# A minibinder against a Limosilactobacillus reuteri transposase family protein

The surface covered by the binder comprised the target's N-terminus and first helix, a nearby loop running into a strand, and a patch from later in the chain. The target was a transposase family protein from Limosilactobacillus reuteri, possibly a single domain of it.

Target sequence: MDNDTRTLLNLTDPHLNFPHHWLKYKTIKKVRLAQISCTLSYTPRACPNCGVINRGQILKYGFYQAKHKYGQFRAQPLMLLVKTQRFQCPDCHTTFNATSYLF

Starting binder, 90 residues: GNPLFFQFANLRRFLKNPEDDEILELMTLAFMAKVLRGMSPEQAARKVERNFVRDTGESPRFIRDFMRELLREYRRHPDLFRRRAARRLQ

The predicted pose of the binder on its target:
């Protein structure tokens, strides 16, 4: 993504990564919107369920595709299609998703 | 508010569907953000063109033609373009 475009769209979370052709305009239910594709991933500091500190044992556990309404650029609605990294904690045997303060 | 590109007749002509003005404005503001930081207009235009061809499914010819006209229009009115862009980018 162009860095100035990232700033203009307020997509400031550094854990968001953007593939080729990340921007598409679509009409859904007669509404024209900008659809933005990205991946949300990071190395978690701890398991949010049990509190164990991550020393390398928390594993990536597939992805969850999420749709988020992300406000608008000028009058055009923005929709994020976020490929969200899932994780598995071996200590408490639960799963959790990556999160972002943007949505 | 009025999109920056829309304030210039030669750039308005690239708008085929009134609902699609946002990509033209994104390209215009990305170009001006680079120019206002001191990048040459020619380098800024090439960088925005390459990035939007990579990032969108829009025709490379359409993007190139718009960026060529944007560069030409900037050269006709550089002070006016800079003042209006600075207000939009604050």
């Amino acid at each position: 993504m162009d860095n100035d475009t990232r700033t203009l769209l307020n997509l400031t979370d550094p854990h968001l990564n953007f593939p080729h052709h990340w921007l598409k305009y679509k009409t859904i239910k007669k509404v024209r919107l900008a659809q933005i594709s990205c991946t949300l991933s990071y190395t978690p500091r701890a398991c949010p369920n049990c509190g164990v500190i991550n020393r390398g044992q928390i594993l990536k556990y597939g992805f969850y595709q999420a749709k988020h309404k992300y406000g608008q650029f000028r009058a055009q609605p923005l929709m994020l299609l976020v490929k969200t990294q899932r994780f598995q904690c071996p200590d408490c045997h639960t799963t959790f998703n990556a999160t972002s303060y943007l949505f | 508010g009025n999109p920056l590109f829309f304030q210039f007749a030669n750039l308005r002509r690239f708008l085929k569907n009134p609902e699609d003005d946002e990509i033209l404005e994104l390209m215009t503001l990305a170009f001006m953000a680079k120019v206002l930081r001191g990048m040459s207009p020619e380098q800024a235009a090439r960088k925005v063109e390459r990035n939007f061809v990579r990032d969108t499914g829009e025709s490379p010819r359409f993007i190139r033609d718009f960026m060529r006209e944007l560069l030409r229009e900037y050269r006709r009115h550089p002070d006016l373009f800079r003042r209006r862009a600075a207000r939009r980018l604050q």

All structures and binding outcomes here were computed, not measured.

Binder helix 2 lay across target L8, L9 and F73, with acidic residues near target R32 and R74 at one end and basic residues facing target D2 and D4 at the other. Helix 3 met target H20 to L23. Each candidate carried substitutions in the reference, the best binder so far, initially the starting design.

## Helices 2 and 3 and their flanks

E22Q and D55S, when placed in the reference, shifted predicted binding unfavorably. Neutral Q22 hydrogen-bonded to the backbone of target Q76 but lost the salt bridge to target R74. The shorter S55 kept a backbone hydrogen bond to target W22, giving up the side-chain bond there and the backbone bond to target L23. Either change could have been responsible.

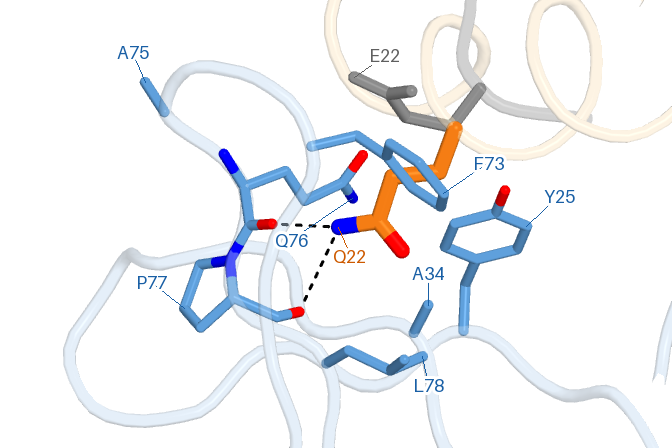
E22Q near target Y25, F73 and Q76, with the old side chain gray, the new one orange and target residues blue. Each close-up shows one of several predicted models, with close polar atoms joined by dashes; the discussion ignores those that don't recur across predictions.

Following P3R and L26I, predicted binding was reduced. Binder P3 had rested against target R74, and L26 against target L8, L9 and F73. The candidate could not be placed reliably, so charge repulsion and altered hydrophobic shape remained only possible causes.

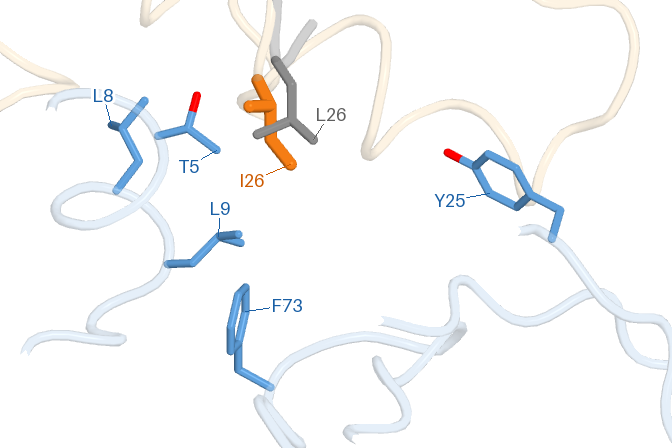
L26I with target L8, L9 and F73.

The R37E/R88M variant was predicted to be a worse binder than the reference. Methionine removed a positive charge near target R74, while glutamate put an acid where binder R37 had paired with target D4. Repulsion there was plausible, but the binding geometry was unresolved.

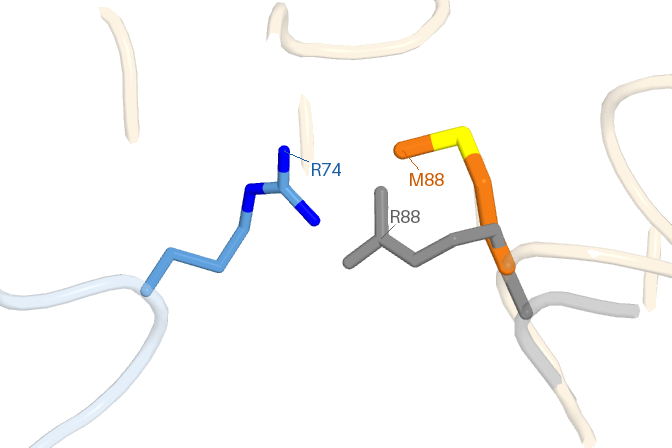
R88M beside target R74.

E19A with F52L moved computed binding in the unfavorable direction and left the pose uncertain. Binder E19 had only grazed target R32 and Q76, as F52 had target T5, so the contacts offered little explanation.

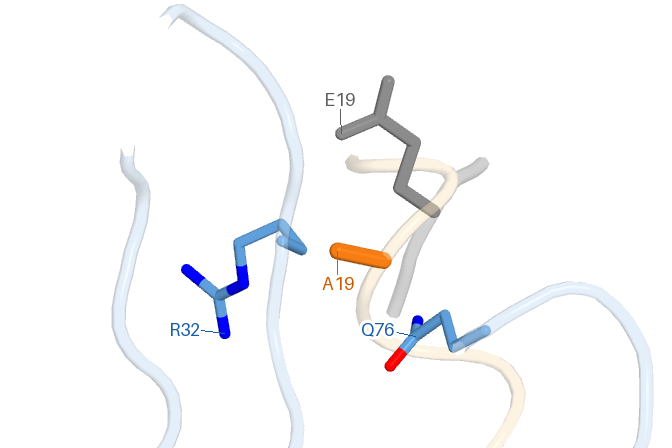
E19A with target R32 and Q76.

After E19R and T56S, modelled binding was weaker. Binder R19 hardly reached target R32, and S56, lacking threonine's methyl group, drew away from target L23. Binder E22 also lost its salt bridge to target R74.

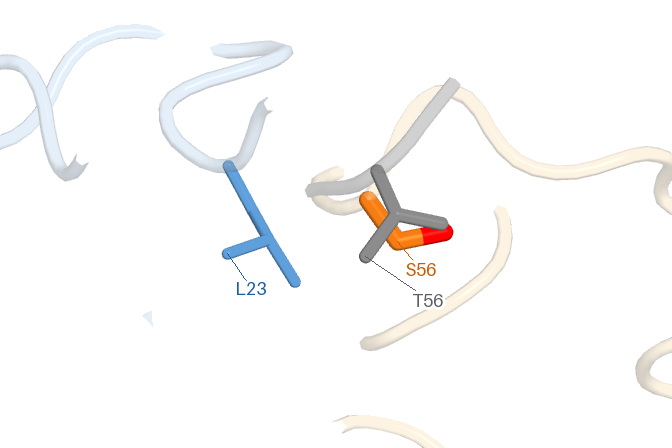
T56S beside target L23.

The R88W variant looked, in the prediction, like a poorer binder than the reference. Tryptophan removed the like charge near target R74 but only brushed target L8. Target R74 exchanged binder D21 for E25 as a partner and lost contact with binder P3, suggesting that the bulky ring disturbed this edge.

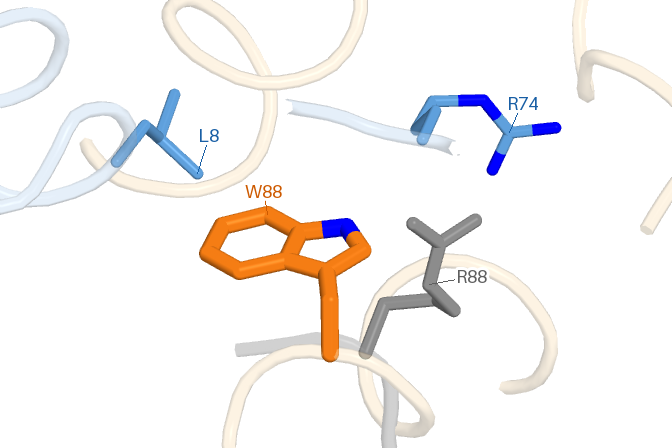
R88W with target L8 and R74.

## The hydrophobic patch and its charged borders

L26V, introduced into the reference, shifted predicted binding sharply for the worse, with no dependable pose. This lone substitution implicated binder position 26 directly. Valine, shorter and branched near the backbone, probably could not fill the space among target L8, L9 and F73 as leucine did.

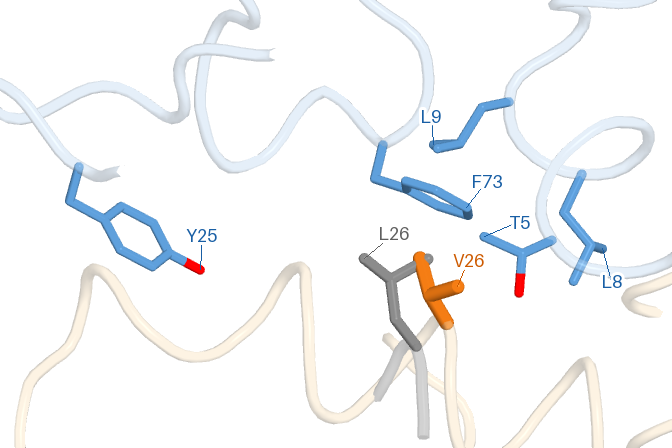
L26V with target L8, L9 and F73.

Following K34Y and D55Q, predicted binding fell greatly. Tyrosine could not reproduce the salt bridges from binder K34 to target D2 and D4, and glutamine lengthened the side chain beside target W22. No trustworthy complex emerged to distinguish these effects.

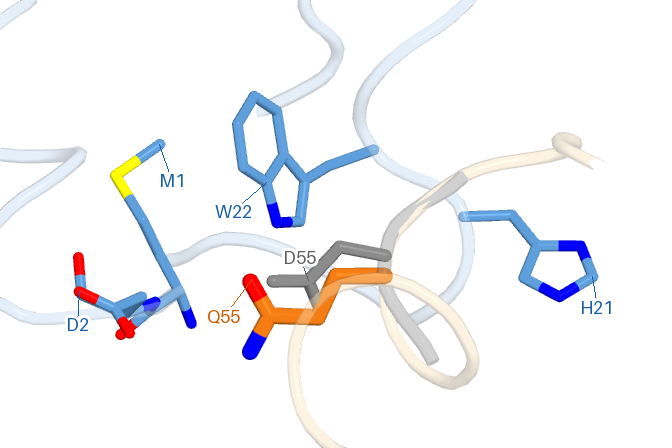
D55Q laid onto the earlier design's pose, near target M1, D2, H21 and W22.

The E19K variant appeared neither better nor worse in computed binding, and the reference stood. Binder K19 lay against target R32 and hydrogen-bonded to it through the backbone, while E22 replaced binder D20 as that arginine's salt-bridge partner. Gains and losses apparently balanced.

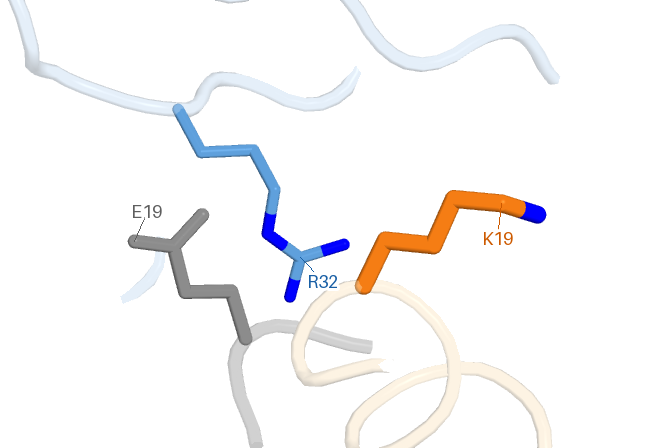
E19K beside target R32, with the old binder laid onto the new pose.

R37D and D55R together gave predicted binding a large unfavorable shift. Both reversed a charge: one set an acid opposite target D4, and the other brought a long cation to the close backbone contact at target W22. The pose was too uncertain to interpret further.

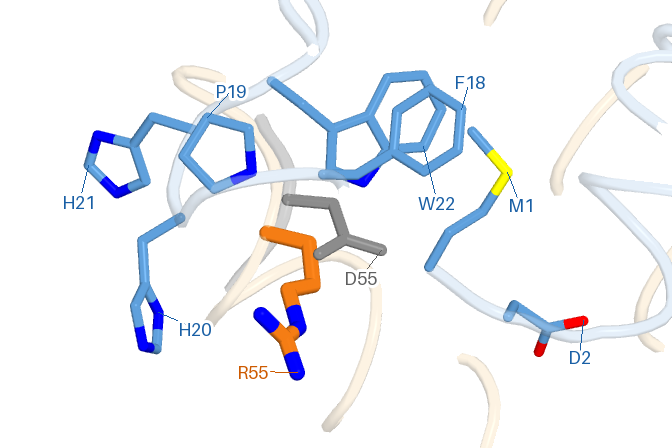
D55R laid onto the earlier design's pose, near target D2, H20, H21 and W22.

With E25Q and L26F, expected binding was reduced, and no clear arrangement was found. Both binder positions had touched target F73. A rigid ring may have fitted leucine's space poorly, although the loss of the neighboring charge could also have mattered.

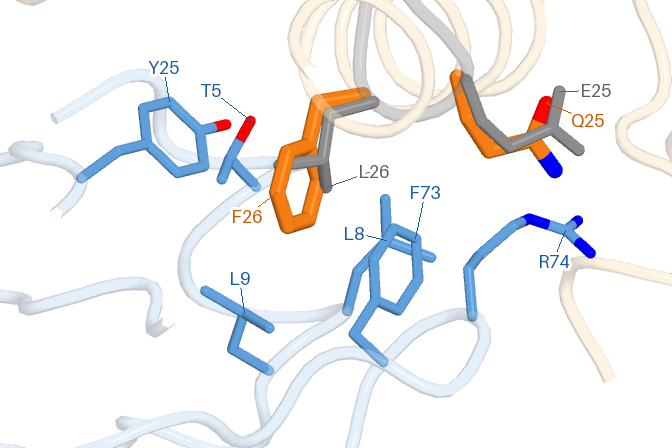
L26F and E25Q with target L8, L9, F73 and R74.

## The start of helix 2

The E19I variant was predicted to be a far better binder and became the reference. Binder E19 had skimmed target R32 and Q76, whereas I19 made no persistent contact. Binder D20 now packed against target Y25, but other contacts disappeared, including the salt bridge from binder D21 to target R74. Isoleucine may have changed the loop's conformation; the contacts alone did not explain the gain.

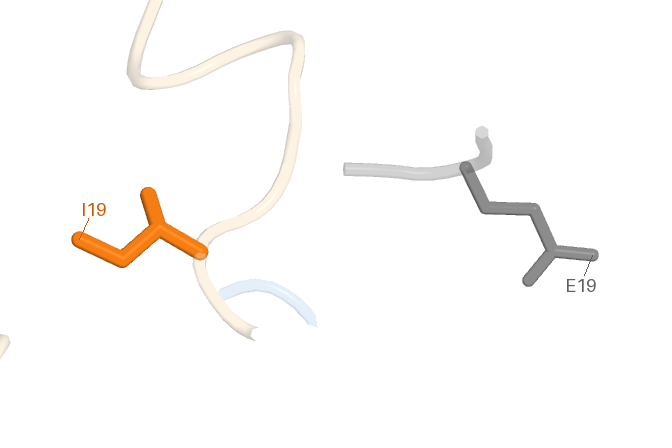
E19I, with the old binder laid onto the new pose and no target residue near enough to draw.

E22Q, placed alone in this reference, left predicted binding about where it was and was not retained. Glutamine kept the packing against target Y25, R74 and Q76, with a hydrogen bond to R74 replacing the salt bridge. The charge thus seemed dispensable, casting suspicion on D55S in the first candidate, though the background had differed.

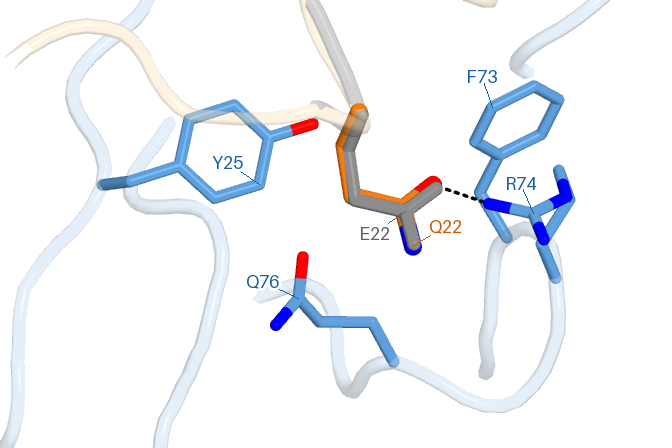
E22Q with target Y25, F73, R74 and Q76.

Following I23L and R88A, predicted binding was enhanced, and both were carried forward. Binder L23 lay against target Y25 as isoleucine had, and binder E25 and L29 gained packing on target F73. Alanine removed the positive charge near target R74 without the bulk of methionine or tryptophan, a plausible benefit that could not be separated from the effect of I23L.

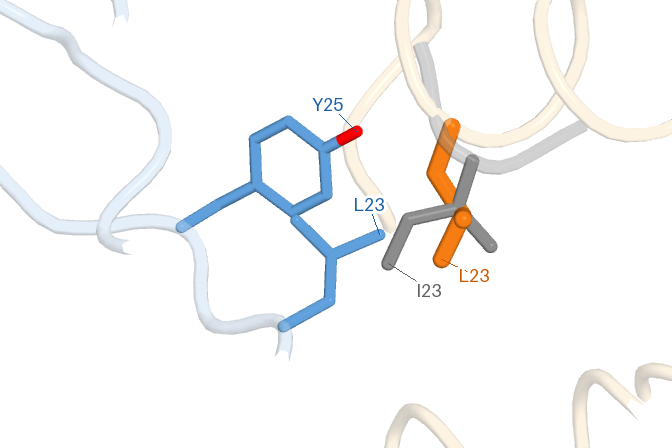
Binder substitution I23L with the target's L23 and Y25.

## Around helix 3

The G57D/S59D variant was computed to bind better and replaced the reference. Binder G57 had just reached target H21; D57 also lightly touched target L23 and K24, while position 59 still had no lasting contact. Binder T56 gained a backbone hydrogen bond to target H21, and binder E22 lost its salt bridge. An altered loop shape or attraction toward target K24 may have helped, but neither aspartate was tested alone.

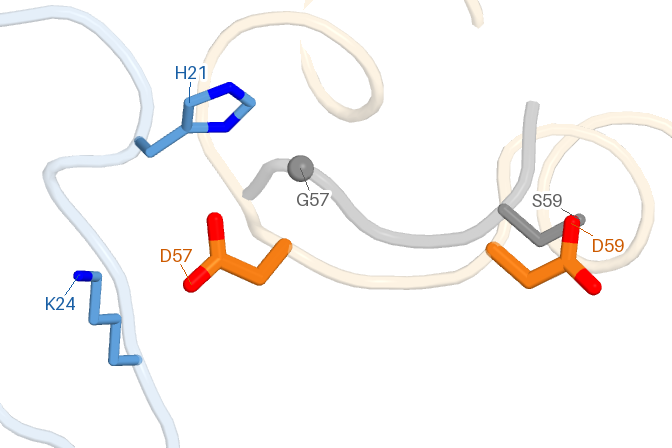
G57D and S59D with target H21 and K24.

K34Y and D55I, added to the reference, shifted modelled binding very unfavorably and yielded no credible pose. Tyrosine again removed the charge facing target D2 and D4, while isoleucine offered no side-chain hydrogen bond to target W22.

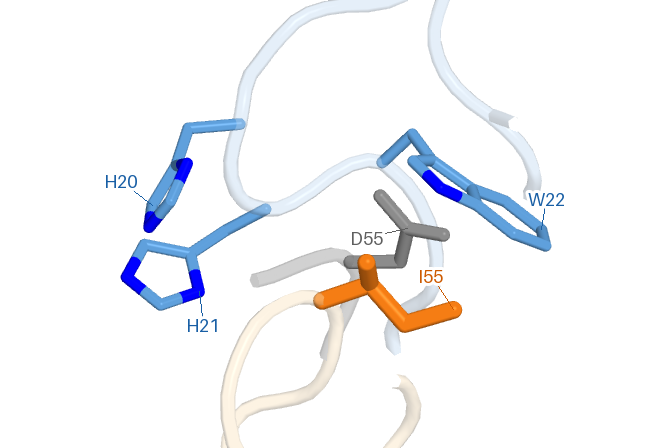
D55I with target H20, H21 and W22.

After R37H and R54K, predicted binding was reduced. Histidine, shorter and mostly neutral, lost the salt bridge to target D4. Binder K54 kept its packing on target H20 and its backbone pairing with H21, but lost another hydrogen bond to H21. The broken salt bridge was a likely, though unisolated, cause.

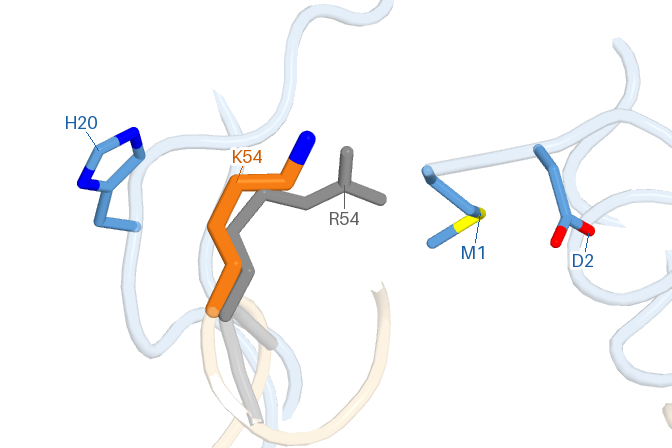
R54K with target M1, D2 and H20.

## What the target asked of a binder

The best design carried E19I, I23L, G57D, S59D and R88A. It had a confidently modelled interface and was predicted to bind far better than the start.

Final sequence: GNPLFFQFANLRRFLKNPIDDELLELMTLAFMAKVLRGMSPEQAARKVERNFVRDTDEDPRFIRDFMRELLREYRRHPDLFRRRAARALQ

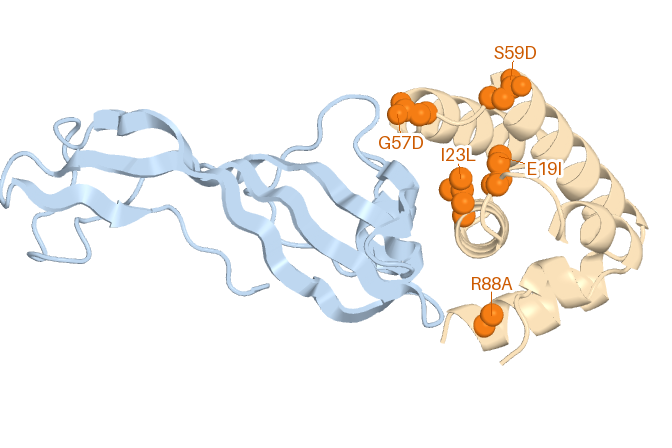
The final complex, with the target pale blue, the binder pale orange and side chains differing from the start as orange spheres.

The predictions favored a hydrophobic center, with binder L26 against target L8, L9 and F73, L29 alongside, and binder L23 on target Y25. Around it, they favored basic residues at binder 34 and 37 for target D2 and D4, and retained binder R54, D55 and T56 along target H20 to L23, although these preferences came from paired substitutions. Binder D20 paired with target R32, while position 22 accepted a neutral amide.

At the margins, the predictions favored isoleucine at binder 19 and, within their respective pairs, alanine at 88 and aspartates at 57 and 59. They disfavored valine at 26 and tryptophan at 88 individually, along with every combination tried that replaced binder L26, K34, R37 or D55.